Biochemist: The target is a RES domain-containing protein from Sphingomonas: MRLWRISDWLTLDGVGGLTVGGRWHHAGRPIVYAADSSALALLEVLVHQHRAVRPAPYQLLEVEAPDDLAITDWPAGQDQHDAPFTADWGDAFLRAATTPLARVPSVIAPASWNYLLNPLHPDAARVRIVQAARWPWDARLFGRG

The starting antibody Fv, numbered sequentially along each chain, is: VH: QVQLQESGPGLVKPSETLSLTCTVSGFSIKQNSIHWVRQAPGKGLEWLGVIQVTGKSDYNTPFTSRLTISVDTSKNQFSLKLSSVTAADTAVYYCARLQNLVLDHWGQGTLVTVSS VL: EIVLTQSPDFQSVTPKEKVTITCRASQSVSKILHWYQQKPDQSPKLLIKHANFLESGIPSRFSGSGSGTDFTLTINSLEAEDAATYYCQQMYKEPMTFGQGTKLEIK

This is the structural model for those sequences.
């Protein structure tokens, strides 16, 4: 399957997760977040951008994950907006290390998925960047409101 | 069908090593870890440990010096060895599969009695 | 380690009645708490995962609720086959731990 990530780094080692927590993990473990589409990847970055500031061009990573990789699914019906639980669950996924990937709902876009990669899982080496390119932000995303 | 079955000797002498196997089928041992849990007669459940798919073993603190959990992927078998046993180690021993962070399938259990 | 305390330890119950079992954690376990049923001479069987989701194939008379430290298992119309010992289990922090169990018997 094809996954999408916006990052200045051409690696999937997830070392930023050691120092910075997110919705699906607390700081202290390596983790990579990737979206199921490039549009979702853009939305995930945009919600953290100051709308009045035009950022530098973004680097879009196209990531390939073989279809036979095991995936841990977010428990259906649980509240994906419950940030303490979402991060606690993600940490349990990383600690269990039984699958290289977890599938979690996007809290921004319905019927859309983000994937969590555990870089310490042996099968994480089978997940790789297949293309990277820098793109300018569309000016219409900024300045008008 | 997911299946787990424990096997081993029913009787072990004090100070000897308890040795069990868990044979699994119906799922990939490369994608699921197996946890070991025991239950002393008339008592509750006690987690013993796991061997992660990464090859790392994690043991409950009281057992770190006595417990070894291993896997033979060619035979779909997990093994548990507990050294220097006493009567306090008499229990039913279970293996259980971790799936989506839950122990969703358990073996039938095997009773091990530690007696002279 | 996180201690799970169940209440009651034992209850003798009449068929068709509603039964409530509680599990209290010594510290928050979020919603990472599961319920198991163990019938005599059988292995534990998963009933409820992540506090409130029934495992596939479990009758709808079973339900769970709670978050943090206080959790409840409910059997809305008890049947004779529900006579068993029930355990809560947390997987929020290693080592995983179980409650001491609640035994239900039929009058």
């Amino acid at each position: 399957m094809r996954l999408w990530r916006i990052s200045d780094w051409l690696t999937l080692d997830g070392v930023g997760g050691l120092t910075v927590g997110g919705r699906w993990h607390h700081a202290g473990r390596p983790i990579v977040y990737a979206a199921d589409s490039s549009a979702l990847a853009l939305l995930e970055v945009l919600v953290h951008q100051h709308r009045a500031v035009r950022p530098a061009p973004y680097q879009l990573l196209e990531v390939e994950a073989p279809d036979d990789l095991a995936i841990t699914d977010w428990p259906a019906g649980q509240d994906q907006h419950d940030a303490p639980f979402t991060a606690d669950w993600g940490d349990a996924f990383l600690r269990a290390a039984t699958t290289p990937l977890a599938r979690v709902p996007s809290v921004i876009a319905p019927a859309s998925w983000n994937y969590l990669l555990n870089p310490l899982h042996p099968d994480a080496a089978r997940v790789r960047i297949v293309q990277a390119a820098r793109w300018p932000w569309d000016a219409r995303l900024f300045g008008r409101g | 069908q997911v299946q787990l079955q424990e096997s081993g000797p029913g009787l072990v002498k004090p100070s000897e090593t308890l040795s069990l196997t868990c044979t699994v089928s119906g799922f990939s041992i490369k994608q699921n870890s197996i946890h070991w849990v025991r239950q002393a007669p008339g008592k509750g459940l006690e987690w013993l440990g796991v061997i992660q798919v990464t090859g790392k073993s994690d043991y409950n603190t009281p057992f770190t010096s006595r417990l070894t959990i291993s896997v033979d992927t060619s035979k779909n078998q997990f093994s548990l060895k507990l050294s220097s046993v006493t009567a306090a180690d008499t229990a039913v021993y279970y293996c259980a599969r971790l799936q989506n962070l839950v122990l969703d399938h358990w073996g039938q259990g095997t009773l091990v009695t530690v007696s002279s | 380690e996180i201690v799970l305390t169940q209440s009651p330890d034992f209850q003798s119950v009449t068929p068709k009645e509603k039964v409530t079992i509680t599990c209290r954690a010594s510290q928050s376990v979020s919603k990472i708490l599961h319920w198991y049923q163990q019938k005599p001479d059988q292995s534990p069987k998963l009933l409820i995962k992540h506090a409130n989701f029934l495992e596939s194939g479990i009758p709808s008379r079973f339900s769970g609720s709670g978050s943090g430290t206080d959790f409840t298992l409910t059997i809305n119309s008890l049947e004779a086959e529900d006579a068993a010992t029930y355990y809560c289990q947390q997987m929020y922090k290693e080592p995983m731990t179980f409650g001491q169990g609640t035994k239900l018997e039929i009058k």

All structures and binding effects here are computed predictions, not laboratory measurements.

The first mutant is VH L98N, at a CDR-H3 leucine that grazes target Ala96 and Thr98. Does it undermine what the starting design already does well?

Structural biologist: Yes, predicted binding is far worse, and the mutant cannot be placed reliably on the target. Leucine's contact is slight, so it may matter more as hydrophobic support for the loop, a role that polar asparagine would fill poorly.

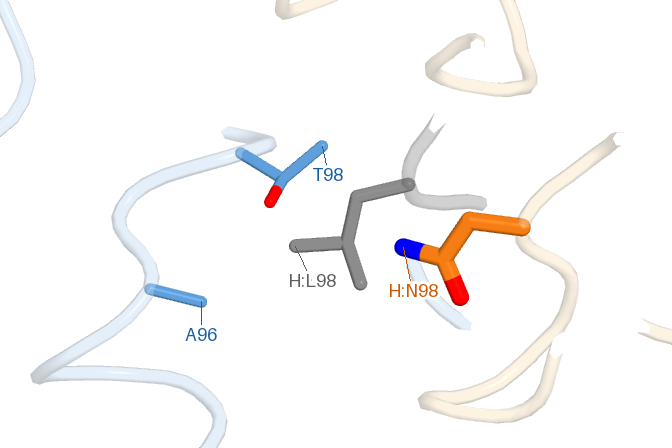
VH L98N beside target Ala96 and Thr98, with the old side chain gray, the new one orange and target residues blue. Throughout, dashed lines are the polar contacts of just the one model drawn; a bond that most other predictions lack is treated as absent in the text.

Biochemist: VL Ile32, in CDR-L1, rests against target Asp88. Does the I32T mutant enhance binding?

Structural biologist: No, it sharply reduces predicted binding, and no convincing complex emerges. Threonine keeps the branched shape but is smaller and more polar, suggesting that hydrophobic bulk matters here.

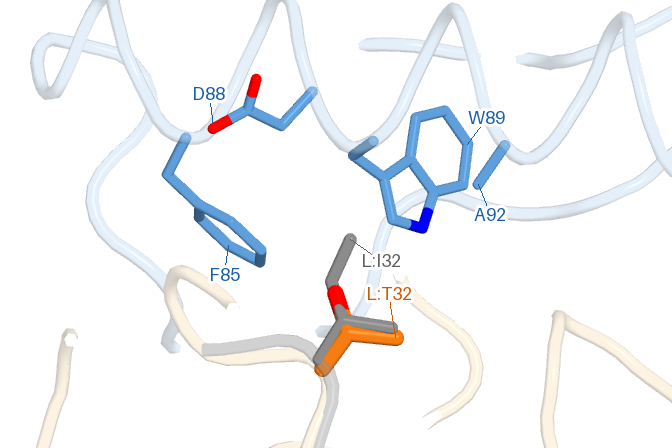
VL I32T laid onto the starting pose, with target Phe85, Asp88, Trp89 and Ala92.

Biochemist: VL Asn52, in CDR-L2, hydrogen-bonds to target Gln78. Does N52Y make the association less stable?

Structural biologist: Yes, the modelled association is much less stable, so the start remains the running best. The new contacts are uncertain, but a bulky ring probably cannot reproduce the short amide's hydrogen bond.

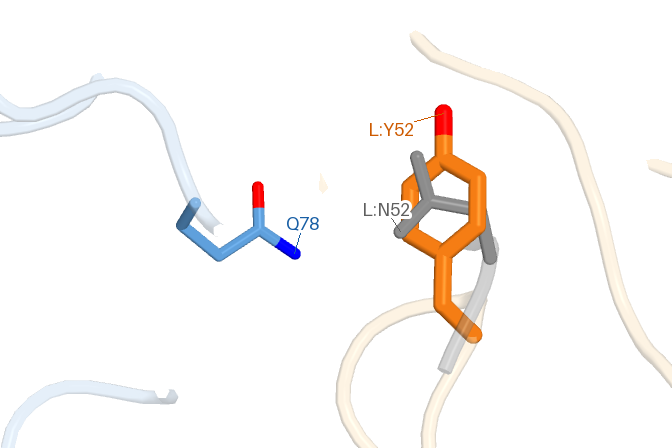
VL N52Y with target Gln78.

Biochemist: VL Met96, in CDR-L3, has no consistent contact with the target. What's the verdict on M96Y?

Structural biologist: Favourable: predicted binding improves, and this becomes the running best. Tyrosine only brushes target Ala96, but other contacts change. VH Gln52 gains a hydrogen bond to that alanine's backbone, VH Leu98 settles against target Thr98, and VL Ile32 shifts from target Asp88 to Trp89. The ring may help mainly by seating the surrounding loops better.

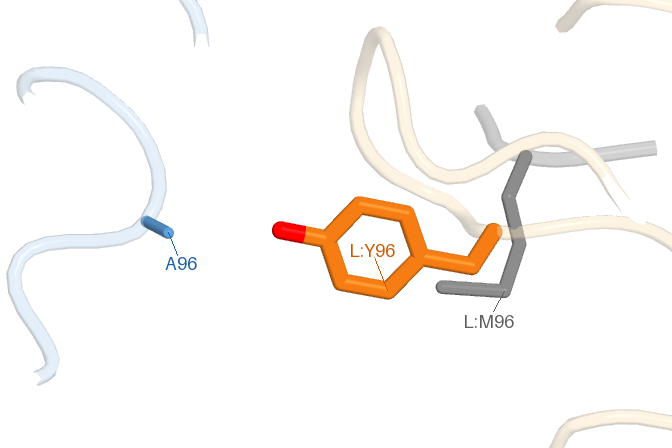
VL M96Y with target Ala96.

Biochemist: With M96Y carried forward, VL Ile32 lies against target Trp89. Judge the I32H mutant: does binding drop?

Structural biologist: Yes, it drops steeply in the prediction, leaving no trustworthy arrangement to inspect. A flat, polar imidazole is probably a poor replacement for the aliphatic surface that meets the tryptophan.

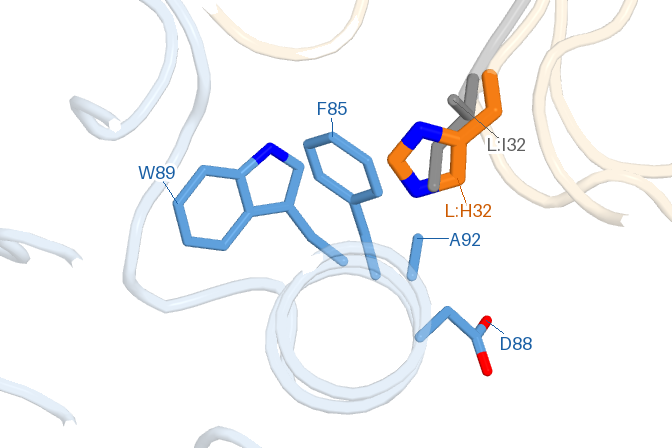
VL I32H laid onto the earlier design's pose, with target Phe85, Asp88, Trp89 and Ala92.

Biochemist: VL His50, in CDR-L2, contacts target Pro75 and Gln78 and has a backbone hydrogen bond with the latter. Would H50Q help or hurt?

Structural biologist: Hurt, according to the prediction. Glutamine keeps the hydrogen bond and the proline contact but loses the packing against Gln78. VL Ile32 also parts from target Trp89, and VL Phe53 from target Ala76. The rigid histidine ring may brace its neighbours better than a flexible amide does.

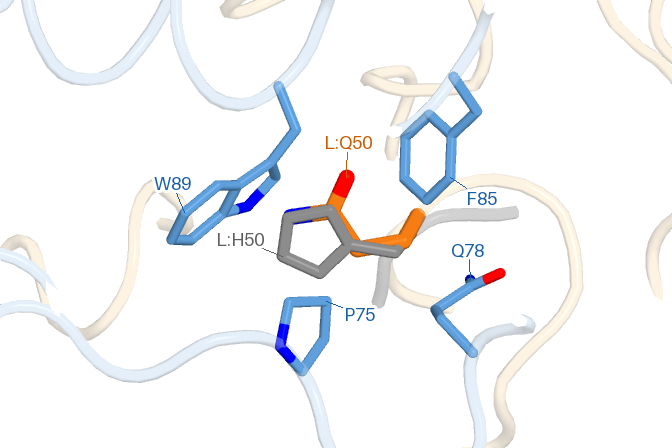
VL H50Q with target Pro75, Gln78, Phe85 and Trp89.

Biochemist: In the same loop, VL Phe53 covers target Ala76 and Gly77. Does F53R undermine what the running best does well?

Structural biologist: Yes, computed binding is weaker. Arginine lies along target Gly77 and Gln78, leaving Ala76, while VL His50 loses its packing against Gln78. The long, positive side chain may be intruding on a useful neighbouring contact.

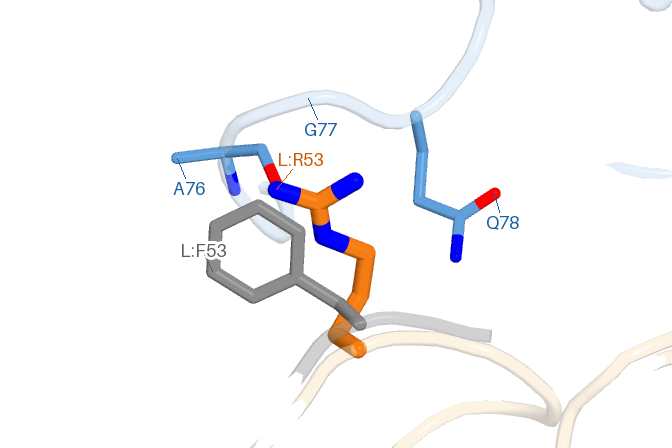
VL F53R with target Ala76, Gly77 and Gln78.

Biochemist: VH Leu101, in CDR-H3, presses against target Trp89. Does the L101I mutant enhance binding?

Structural biologist: No, it greatly reduces predicted binding, and the antibody's placement becomes uncertain. The two residues are alike in size and hydrophobicity, so shape is the likely cause. Branching nearer the backbone may spoil the fit against the target helix or strain the loop.

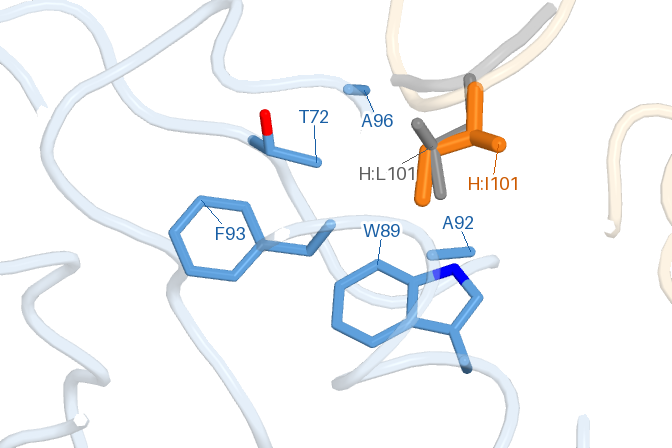
VH L101I with target Thr72, Trp89, Ala92, Phe93 and Ala96.

Biochemist: Next door, VH Asn100 sits against target Asp73 and hydrogen-bonds to its backbone. Does N100R make the association less stable?

Structural biologist: Yes, it is predicted to be far less stable, with no dependable binding geometry. Arginine beside aspartate might suggest a salt bridge, but the existing bond is to the backbone of a target strand. That probably calls for a short polar group, which arginine would overshoot.

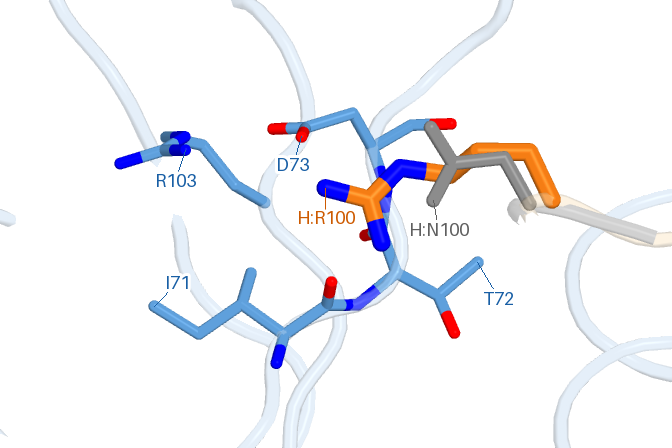
VH N100R laid onto the earlier design's pose, with target Ile71, Thr72, Asp73 and Arg103.

Biochemist: VL Ser30, in CDR-L1, touches target Asp88 and hydrogen-bonds to it. What's the verdict on S30E?

Structural biologist: Unfavourable, with much weaker binding expected. The complex is too uncertain to read contacts from, but the substitution removes a hydrogen-bond donor and probably brings two negative charges together.

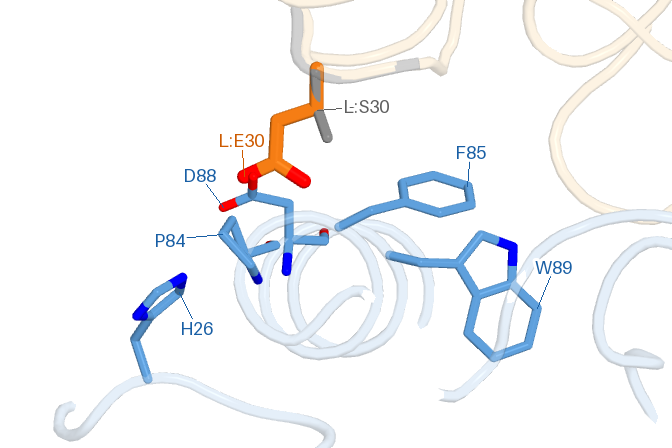
VL S30E laid onto the earlier design's pose, with target His26, Pro84, Phe85, Asp88 and Trp89.

Biochemist: Back to VL Phe53, over target Ala76 and Gly77. Judge the F53D mutant: does binding drop?

Structural biologist: No, predicted binding holds about steady, and the running best keeps phenylalanine. Aspartate only skims target Gly77 and Gln78, so a ring seems dispensable. Unlike arginine, it leaves the VL His50 contacts intact, though the contacts don't explain why losing the ring's packing costs so little.

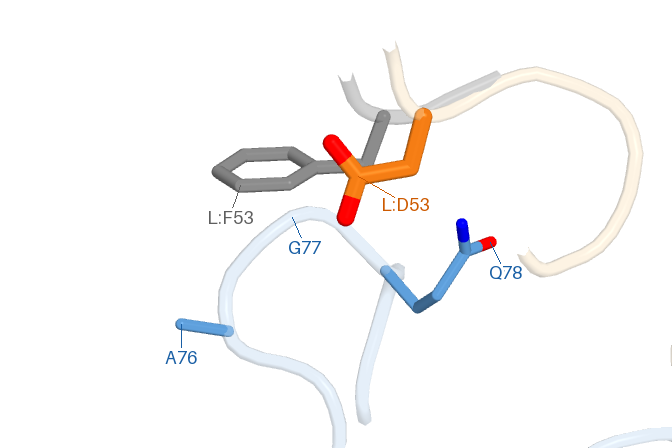
VL F53D with target Ala76, Gly77 and Gln78.

Biochemist: VL Tyr92, in CDR-L3, leans on target Asp88 and has a backbone hydrogen bond with target Arg95. Would Y92Q help or hurt?

Structural biologist: It is predicted to hurt badly, and no well-defined complex results. Glutamine could in principle keep a backbone hydrogen bond, so the likelier loss is the broad aromatic surface against the target helix.

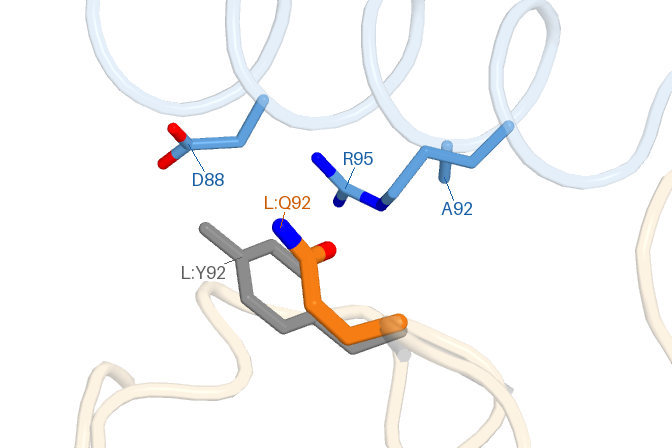
VL Y92Q with target Asp88, Ala92 and Arg95.

Biochemist: VL Lys93, also in CDR-L3, makes only glancing contact with target Arg95. Does K93D undermine the running best?

Structural biologist: No, it builds on it, with better predicted binding. Aspartate nestles against Arg95 and forms a salt bridge, plausibly turning repulsion between positive charges into attraction. The running best is now VL K93D/M96Y.

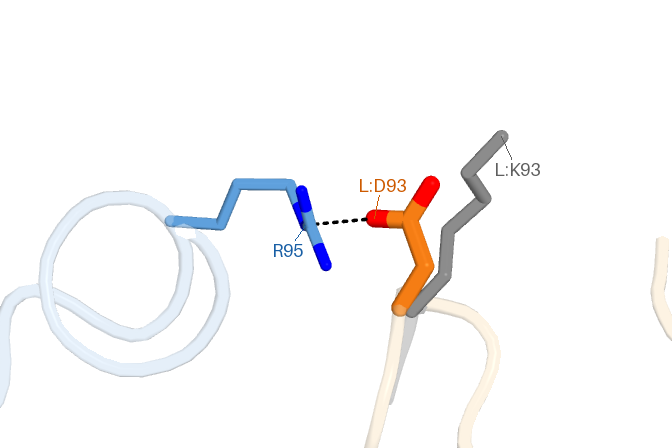
VL K93D with target Arg95.

Biochemist: In that background, VL Ile32 still meets target Trp89. Does I32T enhance binding here?

Structural biologist: No, computed binding again falls a long way, without a credible docked structure. The CDR-L3 gains apparently cannot make up for losing isoleucine's hydrophobic bulk.

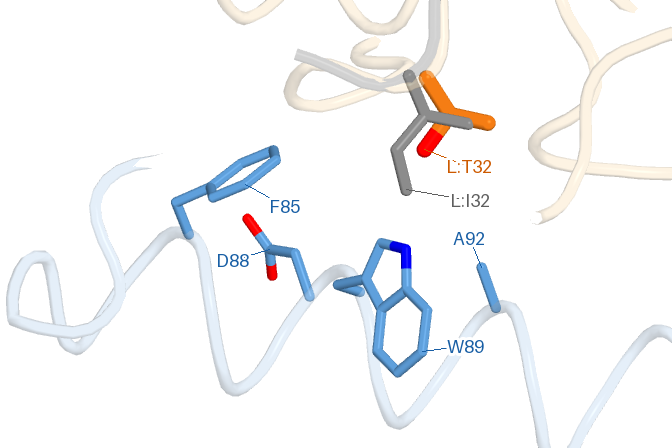
VL I32T with target Phe85, Asp88, Trp89 and Ala92.

Biochemist: VL Phe53 still lies over target Ala76 and Gly77. Does F53Y make the association less stable?

Structural biologist: No, the modelled association becomes more stable, and the substitution is kept. Tyrosine covers the same two residues, so the contacts don't explain the gain. Its hydroxyl may suit a partly exposed position while the ring preserves the packing, which would also fit the tolerance of aspartate.

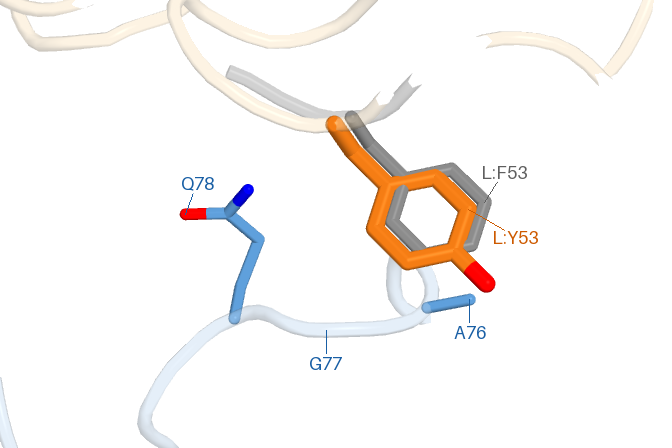
VL F53Y with target Ala76, Gly77 and Gln78.

Biochemist: Which design comes out best overall?

Structural biologist: VL F53Y/K93D/M96Y, with VH unchanged. It is predicted to bind far better than the start, with moderate confidence in the interface. Its sequence is: VH: QVQLQESGPGLVKPSETLSLTCTVSGFSIKQNSIHWVRQAPGKGLEWLGVIQVTGKSDYNTPFTSRLTISVDTSKNQFSLKLSSVTAADTAVYYCARLQNLVLDHWGQGTLVTVSS VL: EIVLTQSPDFQSVTPKEKVTITCRASQSVSKILHWYQQKPDQSPKLLIKHANYLESGIPSRFSGSGSGTDFTLTINSLEAEDAATYYCQQMYDEPYTFGQGTKLEIK

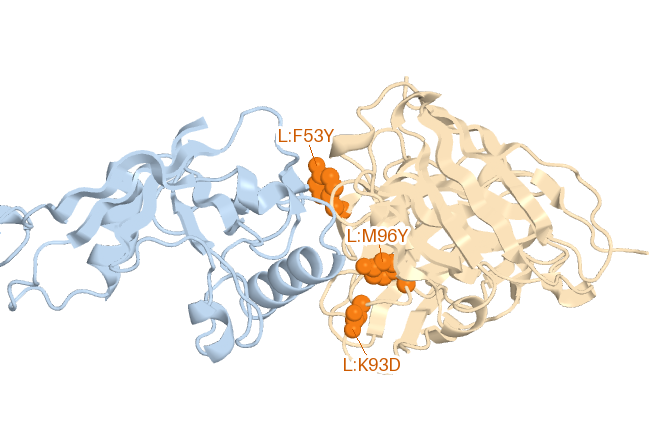
The whole final complex, with the target pale blue, the binder pale orange and the side chains that differ from the start as orange spheres.

Biochemist: So what does this target want from a binder?

Structural biologist: The predictions favour closely fitted hydrophobic side chains on and beside one target helix: VH Leu101 and VL Ile32 against Trp89, VL Tyr92 against Asp88, and VH Leu98 against nearby Thr98. Around them, they favour short hydrogen-bonding groups: VL Ser30 for target Asp88, VL Asn52 for target Gln78, and VH Asn100 for the backbone of target Asp73.

The target loop from Pro75 to Gln78 is best matched by the rings of VL His50 and Tyr53, with position 53 the more forgiving. An acid at VL 93 complements target Arg95, and tyrosine at VL 96 appears to support the surrounding contacts.

The predictions argue against polar replacements in the hydrophobic patch, long or bulky residues at the short hydrogen bonds, an acid facing target Asp88, and arginine at VL 53. At VH 101, even the change from leucine to isoleucine is strongly disfavoured.